An antibody Fv against a PadR family regulator

The target was a PadR family transcriptional regulator from Halobacteriales: MPDLTALQRDILFAVAGLDSPNGQEIRRELAETQGRNVLSGHIYITLGQLVDKGLITKRARDGRSNEYSLTDRGDRWLRDRLQWEDAYVSLKRVEGV

The starting Fv, numbered sequentially along each chain: VH: EVQLVESGGGLVQPGGSLRLSCAASGFTFNDYRMHWVRQAPGKGLEWVAYINPDKGNTYYADSVKGRFTISADTSKNTAYLQMNSLRAEDTAVYYCARNKQRPPSPRSYFAYWGQGTLVTVSS VL: DIQMTQSPSSLSASVGDRVTITCRASQSVFLYVAWYQQKPGKAPKLLIYSASNLQSGVPSRFSGSRSGTDFTLTISSLQPEDFATYYCQQNWANKPITFGQGTKVEIK

Here is the predicted structure of the unmutated complex.
Amino acid sequence: MPDLTALQRDILFAVAGLDSPNGQEIRRELAETQGRNVLSGHIYITLGQLVDKGLITKRARDGRSNEYSLTDRGDRWLRDRLQWEDAYVSLKRVEGV
Amino acid sequence: EVQLVESGGGLVQPGGSLRLSCAASGFTFNDYRMHWVRQAPGKGLEWVAYINPDKGNTYYADSVKGRFTISADTSKNTAYLQMNSLRAEDTAVYYCARNKQRPPSPRSYFAYWGQGTLVTVSS
Amino acid sequence: DIQMTQSPSSLSASVGDRVTITCRASQSVFLYVAWYQQKPGKAPKLLIYSASNLQSGVPSRFSGSRSGTDFTLTISSLQPEDFATYYCQQNWANKPITFGQGTKVEIK
């Protein structure tokens, strides 16, 4: 399982969860769910790194922006990561936590 | 109050076409994905398609690709399923359902369903 | 695609019995499984989401659990209104939604 930075990991989860998001949609998602304000330039550099690692693909949406989707390798990374985490912490949903 | 109301079901011959509607109310339409799920008589549930009305992204089950088209009119808060080249195995009750885009997948759990509309494909 | 293999396909039980229904996912779906109850002529009703979370308004006799790719719905003490068909459902990431084939719970 390739090592990812915290931002690479969190963007990978956002791409998996959103419907073929563009970079600004991902940026908004991190801000809303984590309170994390990432500069636009940093988002696109990180997306490029994930493309280079073969974990996501980039496609032109309408000629002015790009959308991103998970590759099979990216999907496997997420599955392996969640399985690894589950070995150390048993996830129980606690409402209101 | 969240409501989903399907309409447009009926009897159609094989090779025919039919358009279903799902009228939605009680929520911000663009915040949700709209889905069609069908159930053949005496059989289990089968997911058919979804649309993200905000972006227009669509996804289809392999069993309907190329024959069915899902669409939405955000000004009417309505999702549509255009069904072409219908086959006997498409006979089912068609339900619409929604799931919230935020937080996004993998939380596609359907707390709200319409009442269903029956499509019968028979000679 | 991810297959959900549900068992048993039917069972007979008496009021007060403990009922257990199992789904196995063909691939890891982590905790992203839901359970539905359906009565004849009605839309499905969500019981459990994210493997073990009880949906609002659902009686506490319903519970869900996960062990790896095996998911279990348990009814601790079957009531007359619980005679229905039950379905599991997965939705991992961008994979198509799939349901188990259903389990019919009947009066013994």
């Amino acid at each position: 399982m390739p090592d990812l930075t915290a931002l690479q990991r969190d963007i990978l989860f956002a791409v998996a969860g959103l419907d073929s998001p563009n970079g600004q949609e991902i940026r908004r998602e991190l801000a809303e769910t984590q309170g994390r304000n990432v500069l636009s330039g940093h988002i696109y550099i990180t997306l490029g790194q994930l493309v280079d690692k073969g974990l996501i693909t980039k496609r032109a949406r309408d000629g002015r922006s790009n959308e991103y989707s998970l590759t099979d390798r990216g999907d496997r990374w997420l599955r392996d990561r969640l399985q690894w985490e589950d070995a150390y912490v048993s996830l129980k949903r606690v409402e209101g936590v | 109050e969240v409501q989903l109301v399907e309409s447009g079901g009926g009897l159609v011959q094989p090779g025919g076409s039919l358009r279903l509607s799902c009228a939605a109310s009680g929520f911000t339409f663009n915040d949700y994905r709209m889905h069609w799920v069908r159930q053949a008589p005496g059989k289990g549930l089968e997911w058919v398609a979804y649309i993200n009305p905000d972006k227009g992204n669509t996804y289809y089950a392999d069993s309907v690709k190329g024959r069915f088209t899902i669409s939405a009119d955000t000004s009417k808060n309505t999702a549509y399923l255009q069904m072409n080249s219908l086959r006997a195995e498409d006979t089912a009750v068609y339900y619409c359902a929604r799931n919230k885009q935020r937080p996004p997948s993998p939380r596609s759990y359907f707390a709200y369903w319409g009442q269903g509309t029956l499509v019968t494909v028979s000679s | 695609d991810i297959q959900m293999t549900q068992s048993p396909s039917s069972l007979s039980a008496s009021v007060g019995d403990r009922v257990t229904i199992t789904c196995r996912a063909s691939q890891s779906v982590f905790l992203y499984v839901a359970w539905y109850q359906q009565k004849p002529g009605k839309a499905p009703k969500l019981l459990i989401y994210s493997a073990s979370n009880l949906q609002s308004g659902v009686p506490s006799r319903f519970s869900g659990s996960r062990s790896g790719t095996d998911f279990t719905l348990t009814i601790s003490s079957l009531q007359p209104e619980d005679f229905a068909t039950y379905y599991c459902q997965q939705n991992w990431a961008n994979k198509p939604i799939t349901f188990g084939q259903g389990t019919k719970v009947e009066i013994k």

All structures and changes in binding described here were predicted, not measured.

The first round changed heavy-chain Pro106 to Arg, light-chain Ala93 to Val and light-chain Lys95 to Arg. The proline had no steady contact, while the alanine and lysine both grazed target Asp75. The predicted outcome was a gain of affinity, making this the incumbent. The valine packed on target Ala16, light-chain Arg95 formed a salt bridge with target Asp75, and heavy-chain Arg106 brushed target Gly96. Fuller packing and charge pairing may both have helped.

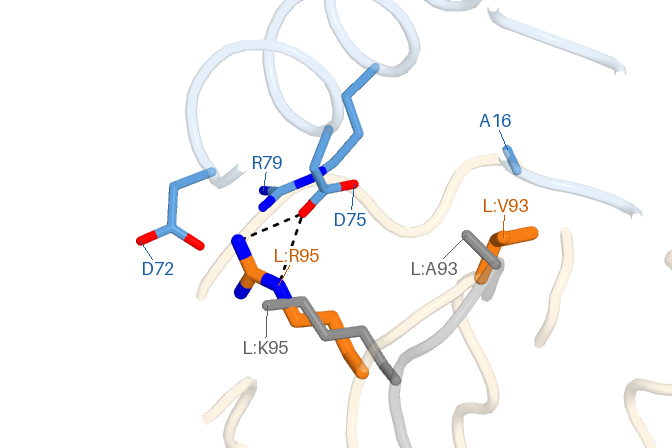
Light-chain Ala93 to Val and Lys95 to Arg near target Ala16, Asp75 and Arg79, with old side chains gray, new ones orange and target residues blue. The close-ups each come from a single predicted structure, whose polar contacts are dashed; a bond that most other predictions lack is treated as absent in the text.

Next came heavy-chain Arg33 to Gln and Ser105 to Arg. The arginine had formed a salt bridge with target Asp19, and the serine had skimmed target Arg93 and Glu95. This variant was predicted to bind about the same, so the incumbent stayed. The glutamine hydrogen-bonded to target Asp19, perhaps an adequate replacement, and the new arginine found no steady partner.

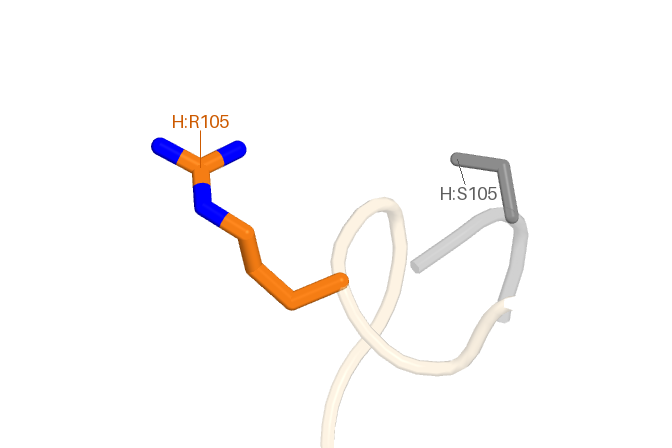
Heavy-chain Ser105 to Arg, with the old binder laid onto the new pose.

Round three combined heavy-chain Asn99 to Phe, which replaced a residue without steady contacts, with light-chain Val93 to Arg and Arg95 to Lys, at the positions touching target Ala16 and Asp75. These substitutions were expected to weaken binding greatly, and were dropped. No reliable pose emerged. A long, charged arginine may have fitted poorly where valine had packed, though it was not tested alone.

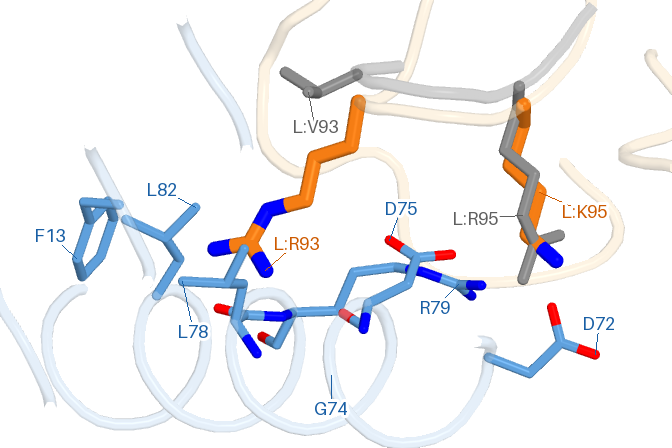
Light-chain Val93 to Arg and Arg95 to Lys, laid onto the earlier pose near target Asp75, Leu78 and Arg79.

Round four tried heavy-chain Asn57 to Gly and light-chain Gln27 to Asn. The asparagine had lightly touched target Asp19 and Ser20, while the glutamine had packed against and hydrogen-bonded to target Arg79. The modelled grip was worse than the incumbent's. Glycine made no steady contact, and the shorter amide hardly reached target Arg79, suggesting that length mattered.

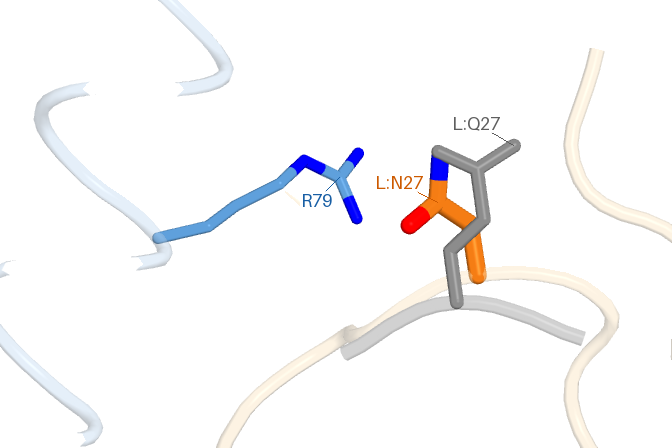
Light-chain Gln27 to Asn beside target Arg79.

Round five changed heavy-chain Arg107 to Leu, light-chain Leu31 to Gly and light-chain Trp92 to Arg. The arginine had bonded to the backbone of target Gly17, and the leucine had rested on target Arg93. The tryptophan had hydrogen-bonded to target Asp75 and covered Leu78, Arg79 and Leu82. One would expect this variant to bind far more weakly than the incumbent. Its pose was uncertain, but replacing a broad ring with a charge beside two leucines was a plausible cause.

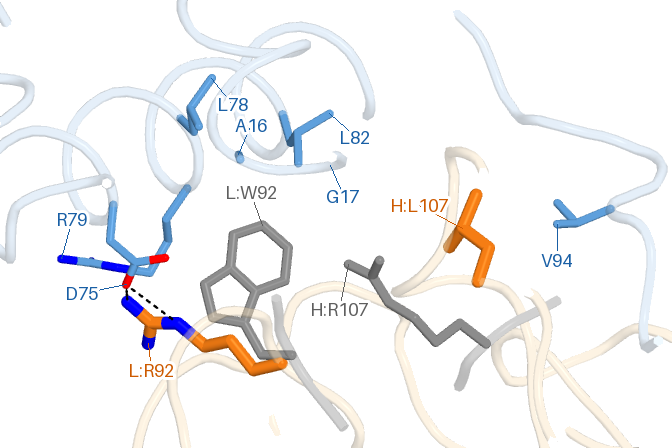
Light-chain Trp92 to Arg and heavy-chain Arg107 to Leu, with target Gly17, Asp75, Leu78, Arg79 and Leu82.

Round six took heavy-chain Arg33 to Lys, Arg106 to Ser and Arg107 to Ser, at positions touching target Asp19, Gly96 and Gly17 respectively. The prediction was a loss of affinity, and the incumbent stood. The lysine only grazed target Asp19, and although heavy-chain Ser106 packed on target Gly17, its neighbouring serine made no steady contact. The lost polar bonds probably outweighed the new contacts.

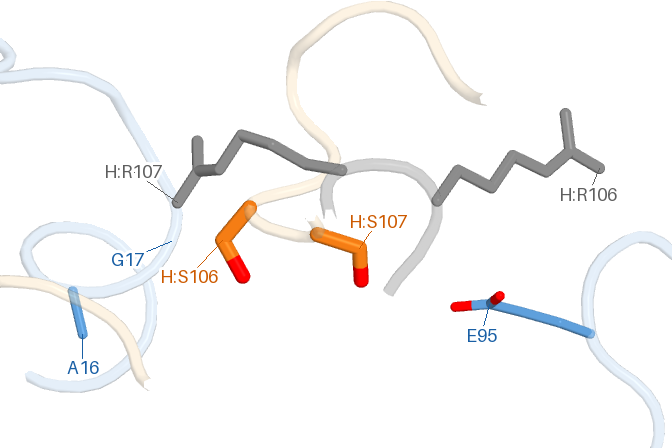
Heavy-chain Arg106 to Ser and Arg107 to Ser near target Ala16, Gly17 and Glu95, with the old binder laid onto the new pose.

Round seven brought heavy-chain Tyr50 to Met, heavy-chain Pro104 to Leu and light-chain Phe30 to Tyr. The tyrosine had brushed target Asp19, the proline had sat against target Gly17, and the phenylalanine against target Leu82 and Asp86. Here the computed binding was much worse, and the variant was discarded. With no trustworthy pose, contacts could not explain why.

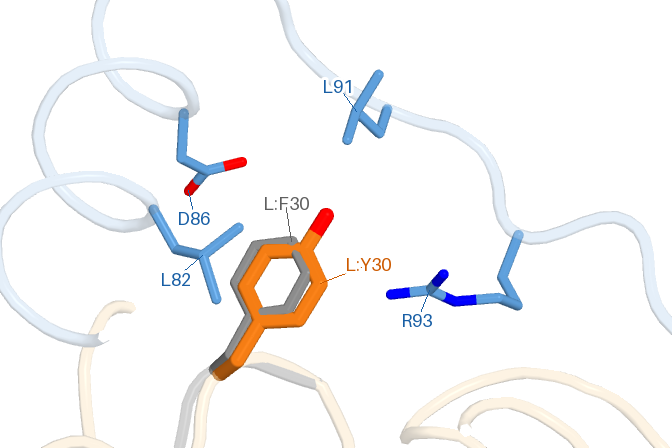
Light-chain Phe30 to Tyr, laid onto the earlier pose near target Leu82, Asp86 and Leu91.

Round eight repeated light-chain Phe30 to Tyr, now with light-chain Ser50 to Thr, at a position that had hydrogen-bonded to target Glu95. The pair was expected to leave binding about as it was, and was not adopted. Tyrosine still packed on target Leu82, while threonine lost the hydrogen bond. This tolerance pointed suspicion at the previous round's heavy-chain substitutions.

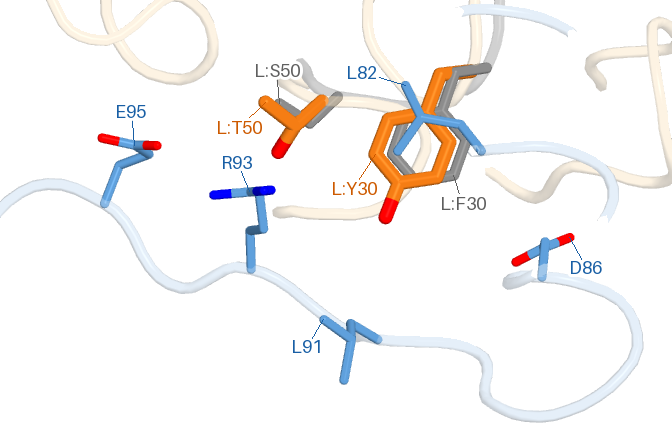
Light-chain Phe30 to Tyr and Ser50 to Thr near target Leu82, Asp86 and Glu95.

Round nine paired heavy-chain Pro103 to Thr with Ser105 to Arg, both in CDR-H3. The proline had no steady contact, and the serine only light ones. With these, the binder was predicted to grip far better, and it became the incumbent. The pose shifted, and the new arginine formed salt bridges with target Glu29 and Glu32, while heavy-chain Arg33 lost its bridge to target Asp19. The threonine made no steady contact. Since the same arginine had found no partner in round two, removing the rigid proline may have let the loop deliver it.

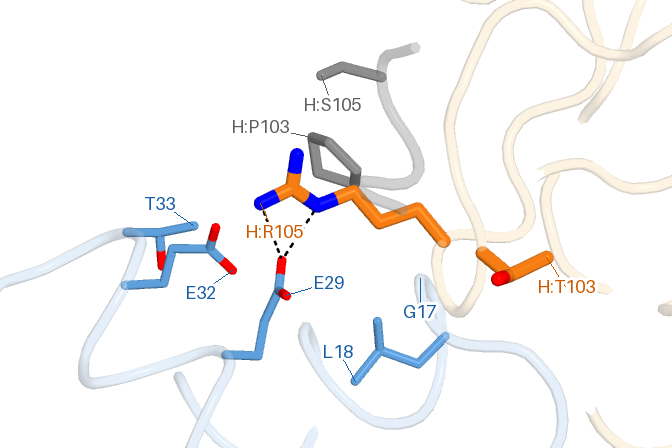
Heavy-chain Pro103 to Thr and Ser105 to Arg near target Glu29 and Glu32, with the old binder laid onto the new pose.

Round ten changed heavy-chain Phe29 to Ile and Ser108 to Tyr, neither of which had steadily touched the target. One would expect this variant to bind more weakly than the incumbent. The new side chains made no steady contacts either, so the effect was presumably indirect. Heavy-chain Tyr50 lost its hold on target Asp19, although heavy-chain Arg33 regained its bridge.

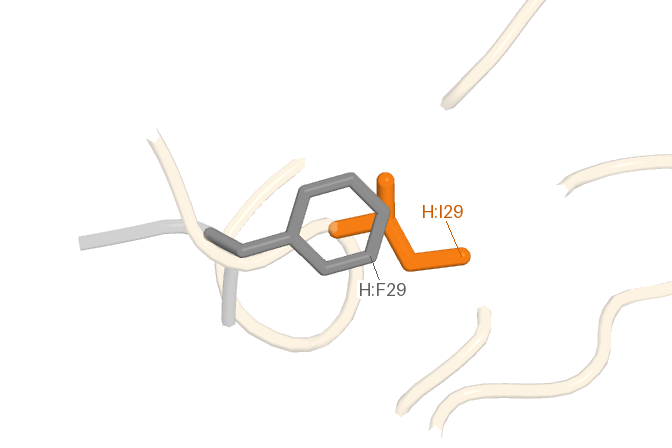
Heavy-chain Phe29 to Ile, with no target residue close enough to draw.

Round eleven combined heavy-chain Asn57 to Ser, light-chain Ser28 to Glu and light-chain Arg95 to Ser. The asparagine had hydrogen-bonded to target Asp19 and Arg61, the serine's backbone to target Arg79, and the arginine had paired with target Asp75. Predicted affinity fell, and the incumbent remained. Heavy-chain Ser57 kept only the bond to target Asp19, the glutamate merely preserved the backbone bond, and the salt bridge vanished. The shorter side chains probably lacked reach.

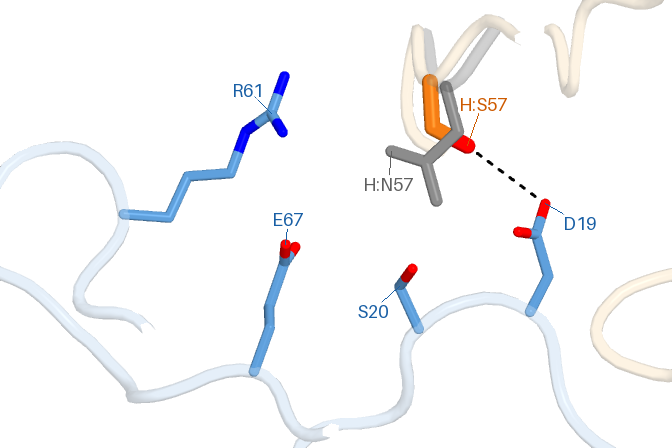
Heavy-chain Asn57 to Ser near target Asp19, Ser20 and Arg61.

Round twelve changed light-chain Ser28 to Phe, Leu31 to Arg and Ser52 to Ala. These had, respectively, bonded to target Arg79, packed on target Leu91 and bonded to the backbone of target Lys92. This variant was modelled to bind better, and took over as incumbent. The phenylalanine lay across target Arg79, Leu82, Gln83 and Asp86, the arginine packed on target Val94, and the alanine kept only faint contacts. Light-chain Asn53 also bonded to the backbone of target Val94. The ring's broad coverage of the helix was a likely contributor.

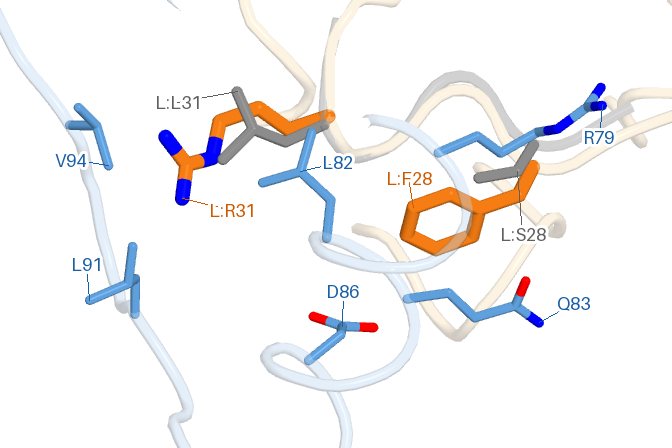
Light-chain Ser28 to Phe and Leu31 to Arg, with target Arg79, Leu82, Gln83, Asp86 and Val94.

Round thirteen tried light-chain Phe28 to Leu, Asn53 to Glu and Val93 to Ile, at the positions holding that helix, target Val94 and target Ala16. The set was expected to weaken binding, and was rejected. Leucine packed only on target Gln83, though its backbone bonded to target Arg79, and glutamate found no partner. Isoleucine added packing on target Leu70, apparently too little to compensate.

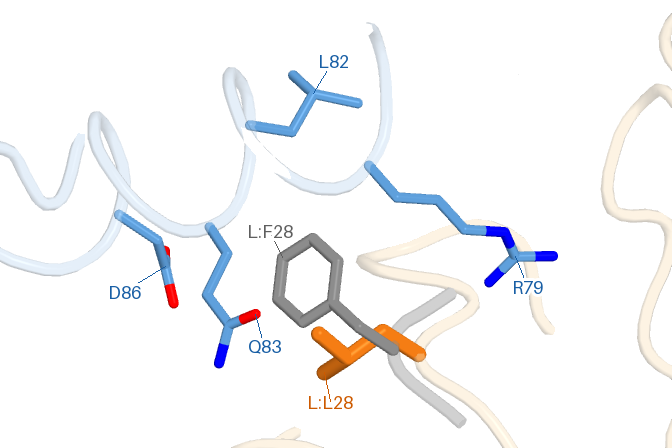
Light-chain Phe28 to Leu against target Arg79, Leu82, Gln83 and Asp86.

Round fourteen paired heavy-chain Pro104 to Ser with light-chain Trp92 to Phe. The proline had packed on target Leu18 and shared a backbone bond with Asp19, and the tryptophan still spanned target Asp75 to Leu82. The predicted grip was far worse than the incumbent's. Serine kept the backbone bond but lost the packing. Phenylalanine, smaller and lacking the indole NH, gave up target Asp75 and Leu78. Either loss could have been costly.

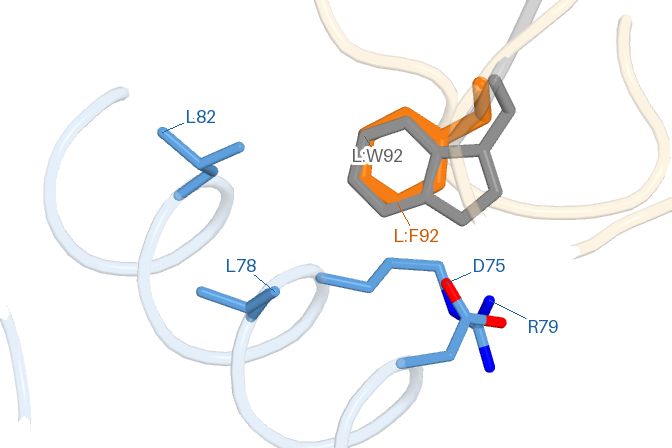
Light-chain Trp92 to Phe beside target Asp75, Leu78, Arg79 and Leu82.

Round fifteen changed heavy-chain Tyr50 to Arg, Asn57 to Asp and Arg105 to Ala. The first two had hydrogen-bonded to target Asp19, and the arginine had paired with target Glu29 and packed on Val97. One would expect far weaker binding than the incumbent's. The pose shifted, and CDR-H3 lost contacts with target Gly17, Leu18 and Asp19. The new arginine bridged to target Asp19, but the aspartate put a like charge beside it, and alanine made no steady contact. Repulsion and a lost anchor probably both counted.

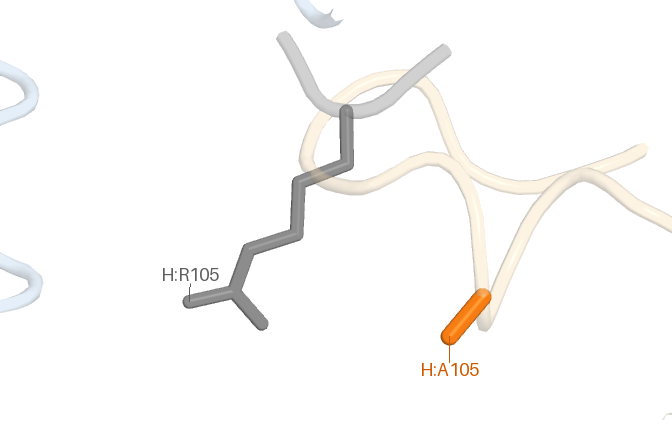
Heavy-chain Arg105 to Ala, with the old binder laid onto the new pose.

Round sixteen took heavy-chain Asn52 to Tyr and Asn57 to Gly, both at hydrogen-bond partners of target Asp19. The prediction was a large loss of affinity, leaving the incumbent in place. The new tyrosine merely packed on that aspartate, and glycine made no steady contact. Heavy-chain Tyr50 also lost its bond there, and a new one from heavy-chain Tyr59 apparently could not replace the network.

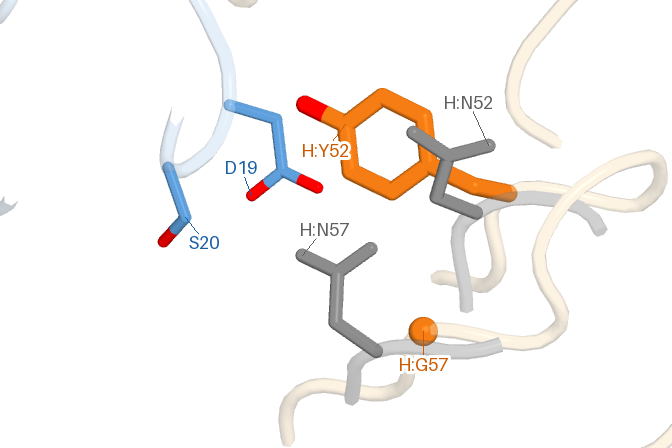
Heavy-chain Asn52 to Tyr and Asn57 to Gly near target Asp19 and Ser20.

The best design carried the substitutions of rounds one, nine and twelve, and was predicted to bind far better than the start: VH: EVQLVESGGGLVQPGGSLRLSCAASGFTFNDYRMHWVRQAPGKGLEWVAYINPDKGNTYYADSVKGRFTISADTSKNTAYLQMNSLRAEDTAVYYCARNKQRTPRRRSYFAYWGQGTLVTVSS VL: DIQMTQSPSSLSASVGDRVTITCRASQFVFRYVAWYQQKPGKAPKLLIYSAANLQSGVPSRFSGSRSGTDFTLTISSLQPEDFATYYCQQNWVNRPITFGQGTKVEIK

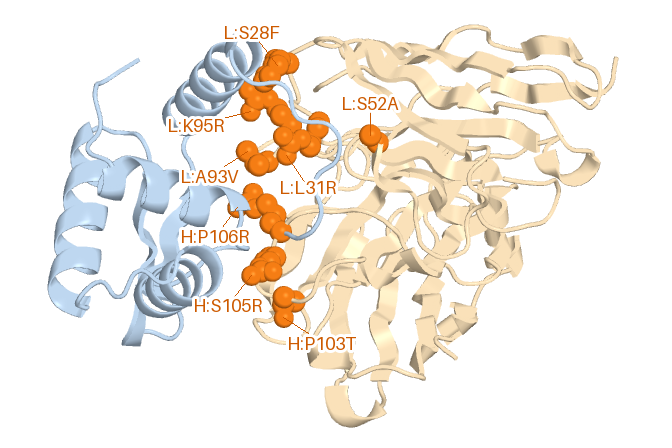
The final complex, target pale blue and binder pale orange, with changed side chains as orange spheres.

Overall, the predictions favored surrounding target Asp19 with hydrogen-bond donors, heavy-chain Tyr50, Asn52 and Asn57, and meeting target Glu25 and Glu29 with the positive charges of heavy-chain Lys55 and Arg105. Heavy-chain Pro104 and Arg106 held the target's Ala16 to Asp19 stretch through packing and backbone bonds. Along the target helix from Asp75 to Asp86, the predictions favored aromatic rings, light-chain Phe28, Phe30 and Trp92, with light-chain Gln27 reaching target Arg79 and light-chain Arg66 pairing with target Asp86. A compact hydrophobe, light-chain Val93, suited target Ala16. Although substitutions were always tested in groups, the predictions argued against shrinking the rings, shortening the polar contacts, removing heavy-chain Pro104 or placing a negative charge beside target Asp19.